Client: My target is a bacterial HD domain-containing protein, possibly just one domain of it: MQIIEKIISNFSNNNSLYIGEKLTMSEHMIQSAMLAEKSKCNDDLICSCLLHDYGHFLIDSPDELVKNKLDGGHELIGYEYLKKFFKKQIVEPIRYHVLAKRYLARNKTYFEKLSKASKVSLELQGGILNDKDTESFKRKSYFKSSILLRKFDEAAKKTYVKMKTIHDYKKLLISKII

My starting minibinder is: GRRKYAKFIKLAAKRLLKLAGGNSEVADMAYPAAKKIRKAAKKAKGDDEKFKEQLEDILEEFADKVDKFYESQ

Predicted complex (target, then binder):
């Protein structure tokens, strides 16, 4: 049953909209994984992309937050839950993908190209990263993979495209469970 | 911080963007509201009820600004 069946169930049964975009949360995460596949990323990063916003499903379930002692932003909630089942290479980019957004937003061109929803959420998440926190973030172990994940995350907002389903990723998920 | 405010932050994002309704000028008005919410979360220092009260006040102020914007058009 276990974690694979829970993940598939959440993707299939939680039809929450990806706030401010014309996609469900599941569609957004699957599209992120599809973009990573198209870019020929390794399977760890594809899995990171697939699961990067999983914490939102947990926020929608307050009992799950309490039961698992989860707290923080969606990326930390997802990281703290998923790290029990997946290795660092997968979960560390998830942990840092919001910091990656705040870091990338220091670049004016990147900031201007953010969707309106992403600009609003950027402010709610702490705003553009300051100089002190930038230096701290750049020293983190999965800094570069977090940057790649965030770029796919931002690009995964297209409607009317052919989509895979979560079932297309079941073998990948099984292969990455520890 | 981003401690135990996750569901309130998600709610705030949903409400700000719903009220903006895809209108570019109203979406720009959401940025100051988001800054106020971030500051309120920082000042609440983990006091959930204090943050919840401040969040509702900020969201009501934003809704009022949106109403006045459309009335002035």
């Amino acid at each position: 049953m276990q974690i694979i069946e829970k993940i598939i169930s959440n993707f299939s049964n939680n039809n929450s909209l990806y706030i401010g975009e014309k996609l469900t949360m599941s569609e957004h995460m699957i599209q992120s994984a599809m973009l990573a596949e198209k870019s020929k990323c390794n399977d760890d990063l594809i899995c990171s992309c697939l699961l990067h916003d999983y914490g939102h499903f947990l926020i929608d379930s307050p009992d799950e937050l309490v039961k698992n002692k989860l707290d923080g932003g969606h990326e930390l909630i997802g990281y703290e839950y998923l790290k029990k089942f997946f290795k660092k290479q997968i979960v560390e980019p998830i942990r840092y993908h919001v910091l990656a957004k705040r870091y990338l937003a220091r670049n004016k061109t990147y900031f201007e190209k953010l969707s309106k929803a992403s600009k609003v959420s950027l402010e709610l998440q702490g705003g553009i990263l300051n100089d002190k926190d930038t230096e701290s973030f750049k020293r983190k172990s999965y800094f570069k993979s977090s940057i790649l994940l965030r770029k796919f995350d931002e690009a995964a907002k297209k409607t009317y495209v052919k989509m895979k389903t979560i079932h297309d990723y079941k073998k990948l998920l099984i292969s990455k469970i520890i | 911080g981003r401690r135990k405010y996750a569901k309130f932050i998600k709610l705030a994002a949903k409400r700000l963007l719903k009220l903006a309704g895809g209108n570019s000028e109203v979406a720009d008005m959401a940025y100051p509201a988001a800054k106020k919410i971030r500051k309120a979360a920082k000042k609440a220092k983990g006091d959930d009820e204090k943050f919840k009260e401040q969040l509702e006040d900020i969201l009501e102020e934003f809704a009022d600004k949106v109403d006045k914007f459309y009335e002035s058009q």

How does it sit?

Consultant: The structures and binding changes here are all computed, not measured in a lab. The binder docks through its first two helices. Its I9, A34 and I37 gather around target L124, its L17 lies against I19, G20, A117 and V120, and its Y31, K35 and R38 meet E123. Binder K10 forms a salt bridge with target D60.

Client: Binder A34 touches target E123 and L124, and K35 touches E123. How would you characterise the impact of A34L/K35R on the bound state?

Consultant: It is predicted to be destabilised, and no reliable pose emerges. Leucine may be too bulky for the alanine's space, but the two substitutions can't be separated.

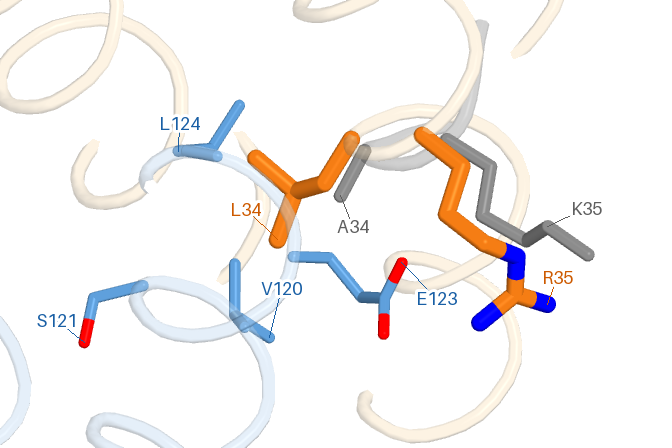
A34L/K35R overlaid on the earlier pose near target E123 and L124, with old side chains gray, new ones orange and target residues blue. Here and below, any dashes link polar atoms that lie close in one sampled model; a bond that most other predictions lack is treated as absent in the text.

Client: Binder R3 has a backbone hydrogen bond with target G72, K14 touches I19, D28 grazes K116, and R38 binds E123 and G126. Would R3N/K14E/D28N/R38H be a gain or a loss?

Consultant: A predicted loss, with the placement uncertain. Histidine is shorter than arginine and mostly neutral, so it may forfeit the salt bridge to target E123.

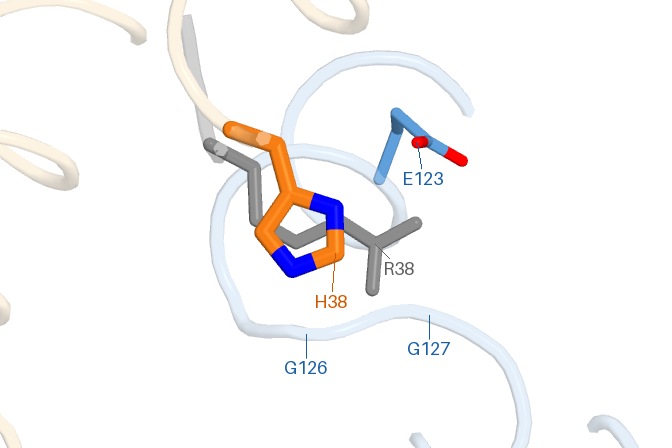
R38H beside target E123, G126 and G127.

Client: Would ordering R3H/Y31A give me a better binder? Besides R3's backbone bond, it affects Y31, which packs against target E123 and hydrogen-bonds to it.

Consultant: No, a far worse one is expected, with no dependable docking. Alanine offers neither ring nor hydroxyl, a plausible cost, though R3H may contribute.

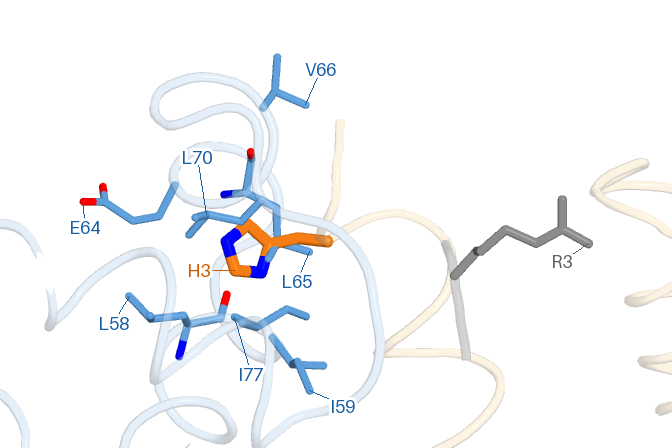
R3H overlaid on the earlier pose near target I59, L65 and I77.

Client: What does Y31R/K35L do to the bound state? Both original residues rest against target E123.

Consultant: The prediction destabilises it and leaves the pose unresolved. Arginine could in principle pair with that glutamate, but perhaps cannot make up for losing both the ring and the lysine's charge.

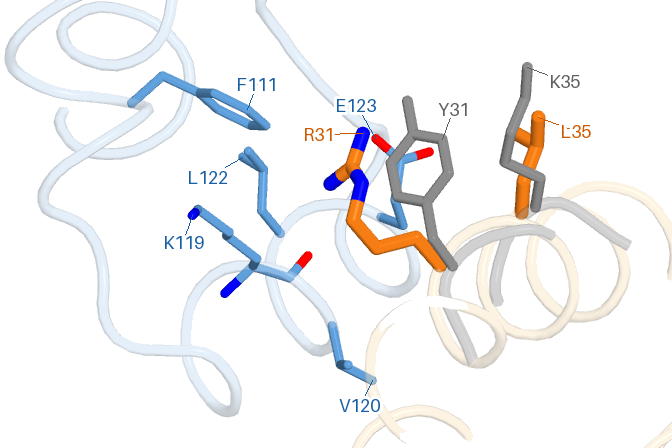
Y31R/K35L overlaid on the earlier pose near target K119, V120 and E123.

Client: Binder R2 forms a salt bridge with target E75, and I37 touches L124. Is R2T/I37L a gain or a loss?

Consultant: A computed loss, without a trustworthy pose. Threonine cannot keep the salt bridge, and leucine's different branching may fit less well.

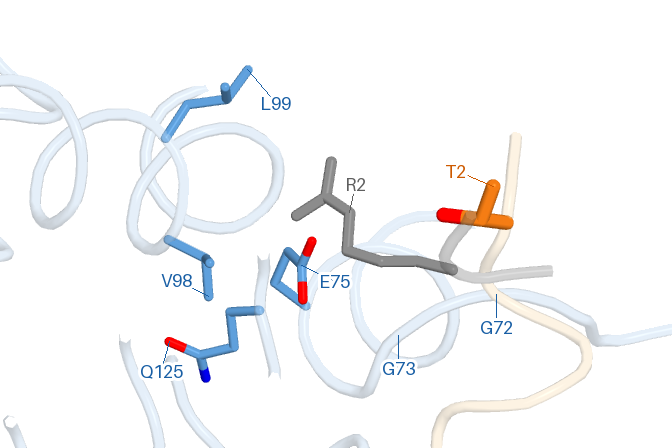
R2T overlaid on the earlier pose near target G72, G73 and E75.

Client: Binder I9 and I37 touch target L124, L17 covers the I19 and V120 patch, and S24 brushes K116. Would I9Y/L17M/S24D/I37D give me a better binder?

Consultant: No, a worse one is predicted, and its position is unclear. I suspect the aspartate at 37, which puts charge against a hydrophobic leucine.

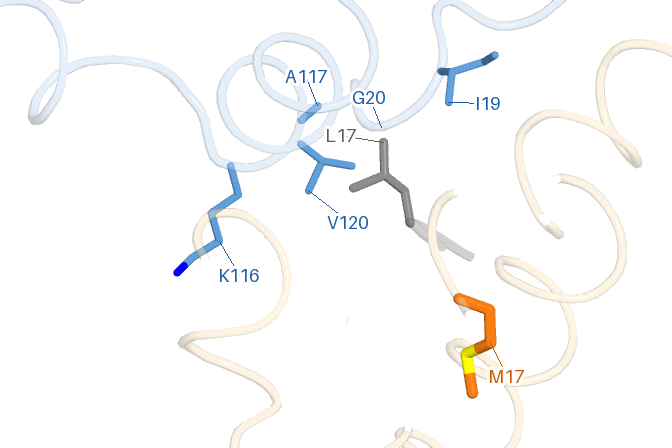
L17M overlaid on the earlier pose near target I19, A117 and V120.

Client: How would R3K/Y5L/S24Q/I37D affect the bound state? Binder Y5 has no lasting contact, while R3, S24 and I37 meet target G72, K116 and L124 respectively.

Consultant: It is strongly destabilised in the prediction, with no convincing pose. I37D is again a suspect, though never tested alone.

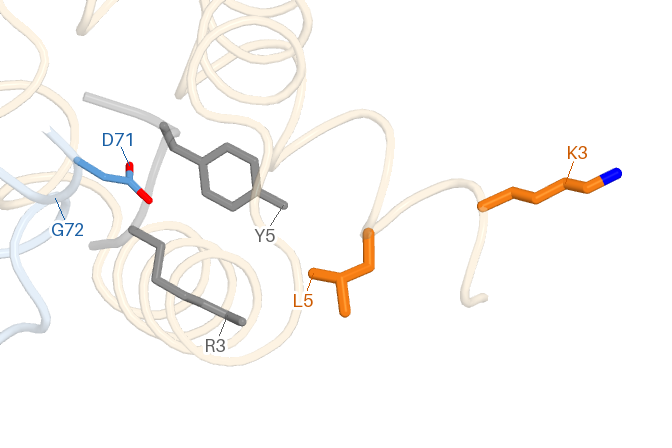
R3K/Y5L overlaid on the earlier pose near target D71 and G72.

Client: Is A34E/R38S a gain or a loss? Binder A34 sits against target E123 and L124, and R38 pairs with E123.

Consultant: A predicted loss, and the docking is unsettled. Adding an acid near target E123 while removing its positive partner probably creates repulsion.

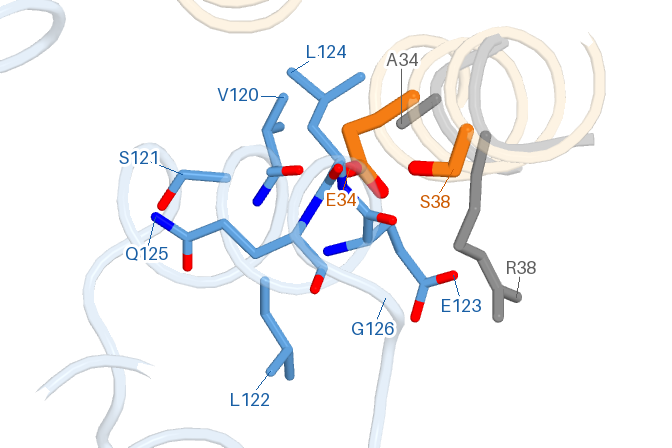
A34E/R38S overlaid on the earlier pose near target E123, L124 and G126.

Client: Binder A13 grazes target I19 and L124, L16 grazes V120, and L17 and A34 pack as you described. Would ordering A13L/L16F/L17F/A34P get me a better binder?

Consultant: No, a worse one is expected, lacking a reliable pose. Proline probably disrupts the second helix, and the larger side chains may crowd the interface. The starting design remains the incumbent.

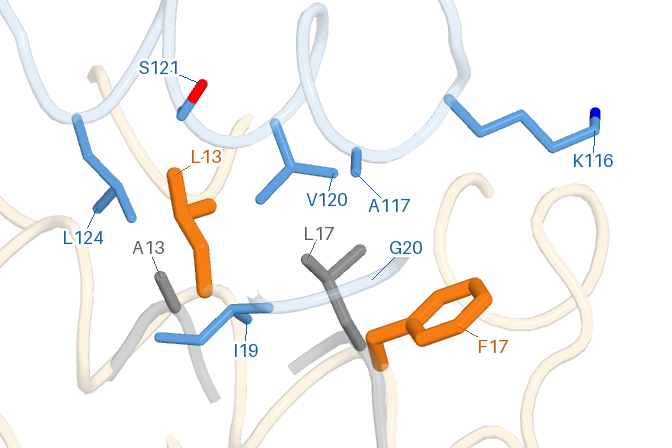
A13L/L17F overlaid on the earlier pose near target I19, V120 and L124.

Client: Binder G1 and G22 have no lasting contacts, K7 brushes target I59, and A13 grazes I19 and L124. What is the impact of G1S/K7F/A13E/G22T on the bound state?

Consultant: It is predicted to be greatly stabilised, and this mutant becomes the incumbent. E13 packs against target I19, S121 and L124, and T22 gains a hydrogen bond involving backbone with K116. S1 stays free and F7 still only brushes I59. Binder R38 picks up target L124, while L17 leaves G20. Better filling at 13 and an anchored loop may help, but no substitution is isolated.

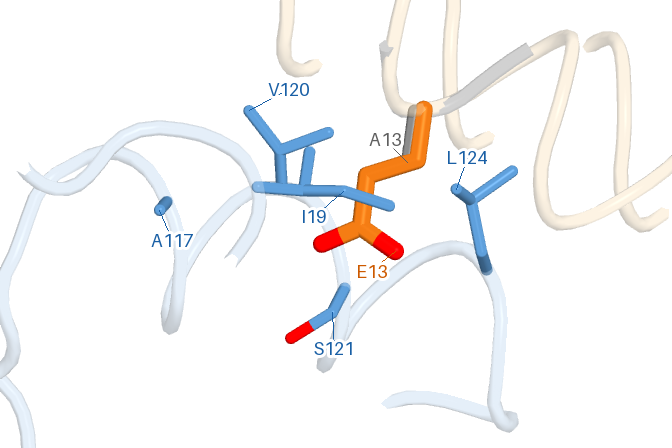
A13E beside target I19, S121 and L124.

Client: In this incumbent, K10 touches target I19, hydrogen-bonds to H56's backbone and pairs with D60, while A27 touches K116. Would K10F/A27L be a gain or a loss?

Consultant: A large predicted gain, so both are carried forward. The pose shifts, and F10 nestles among target H56, I59, G73, H74 and I77, while L27 covers K116 and A117. Binder R3 and A6 settle against target G72, with R3 also reaching L76, and E13 and K14 leave I19. Burying a ring and extending the packing at 27 apparently outweigh the lost polar bonds.

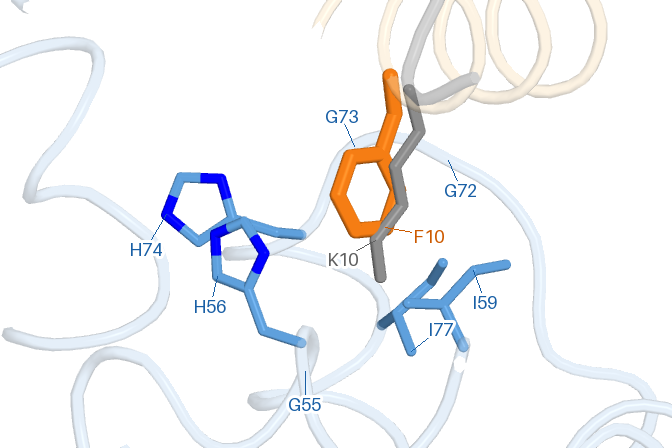
K10F among target H56, I59, H74 and I77, with the old binder overlaid on the new pose.

Client: Binder I9 touches target L124, and E13 now packs against S121 and L124, hydrogen-bonding to the serine. Would I9F/E13R give me a better binder?

Consultant: No, a worse one is predicted. Both new residues keep those contacts, so the cause is unclear. Extra bulk may nudge the first helix, since binder R3 trades target G72 and L76 for a D71 salt bridge and F7 loses I59.

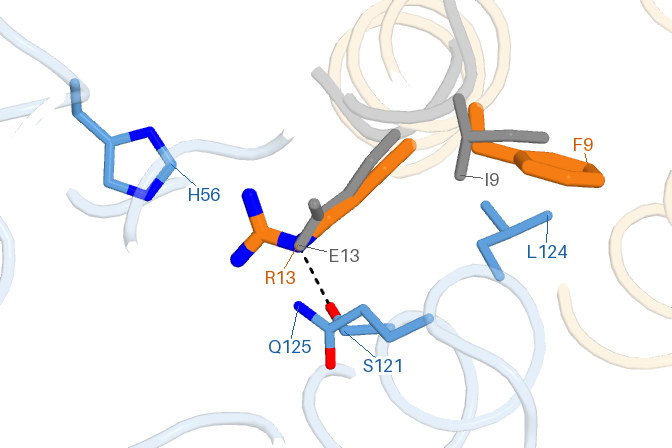
I9F/E13R beside target H56, S121 and L124.

Client: How would you characterise K4R/F8L/E13Q/S24D? Binder K4 grazes target D71, F8 has no lasting contact, E13 hydrogen-bonds to S121, and S24 to K116.

Consultant: The modelled bound state is essentially unaltered, so the incumbent stays. R4 and L8 make no stable contact. Q13 and D24 lose the hydrogen bonds but pack against the same target residues. Those bonds seem dispensable, unless new packing of binder K14 on target I19 and Y31 on V120 compensates.

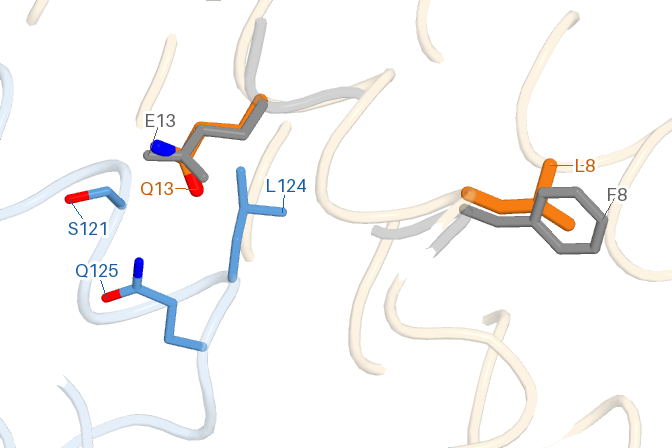
F8L/E13Q with target S121, L124 and Q125.

Client: Is K4R/F51L a gain or a loss? Binder K4 only skims target D71, and F51, in the third helix, has no lasting target contact.

Consultant: A predicted gain, making a new incumbent. R4 packs against target D71 and forms a salt bridge, while L51 stays off the interface. The bridge is a plausible reason, but K4R made none in the previous mutant, so F51L may matter indirectly.

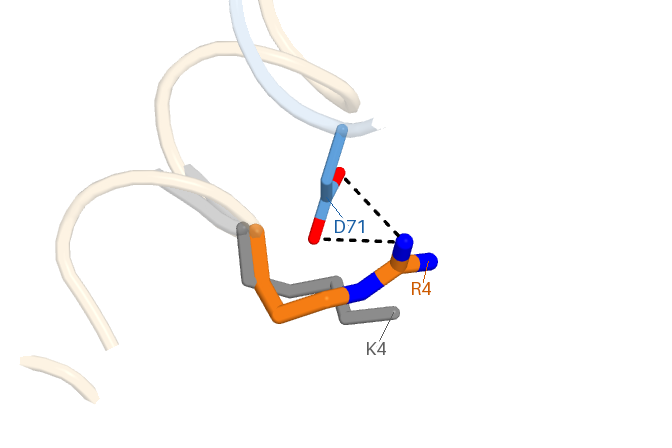
K4R beside target D71.

Client: Binder R3 now touches target D71, G72 and L76 and pairs with E80. A6 touches G72, L27 covers K116 and A117, and R38 binds E123 and G126. Would ordering R3D/A6I/L27F/R38S give me a better binder?

Consultant: No, a far worse one is expected. D3 keeps target D71 and G72 but loses L76 and E80. S38 hydrogen-bonds to E123 but gives up the salt bridge and G126. I6 still touches G72, and F27 adds G20 and V120, while binder D28 leaves target K116. Removing two arginines from acidic surroundings is the likeliest cost, though the ring may also crowd its site.

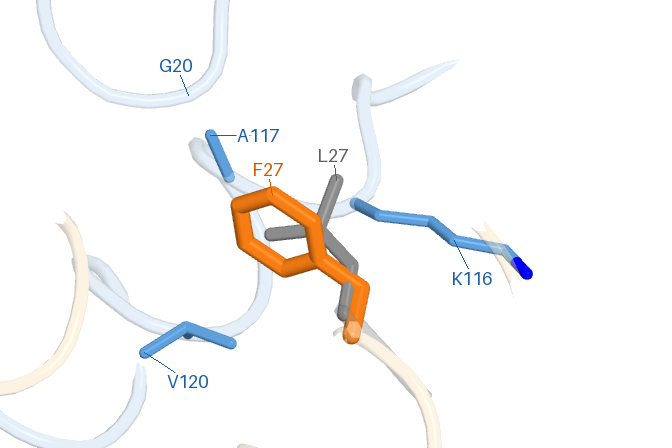
L27F beside target G20, K116, A117 and V120.

Client: Which design is best overall?

Consultant: The incumbent carrying G1S/K4R/K7F/K10F/A13E/G22T/A27L/F51L, which has a confidently modelled interface and is predicted to bind far better than the start: SRRRYAFFIFLAEKRLLKLAGTNSEVLDMAYPAAKKIRKAAKKAKGDDEKLKEQLEDILEEFADKVDKFYESQ

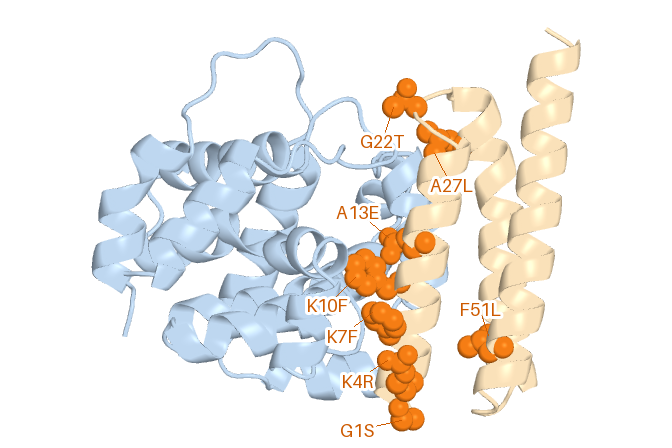
The final complex, with the target pale blue, the binder pale orange and side chains that differ from the start as orange spheres.

Client: What does this target want from a binder?

Consultant: Substitutions came in groups, so individual preferences are inferences. The predictions favor aromatic rings at binder positions 7 and 10, which both end up against target I59 and I77. They favor aliphatic side chains at 9 and 37 around target L124, and leucines at 17 and 27 near A117. Position 13 seems to take glutamate or glutamine against target S121 and L124.

Around that core, they favor arginines at binder positions 3, 4 and 38, facing target E80, D71 and E123 respectively, with Y31 also on E123 and a small residue at 34. They argue against acids at 3, 34 or 37, proline in the second helix, extra bulk at 9 or 34, and shortening Y31 or R38.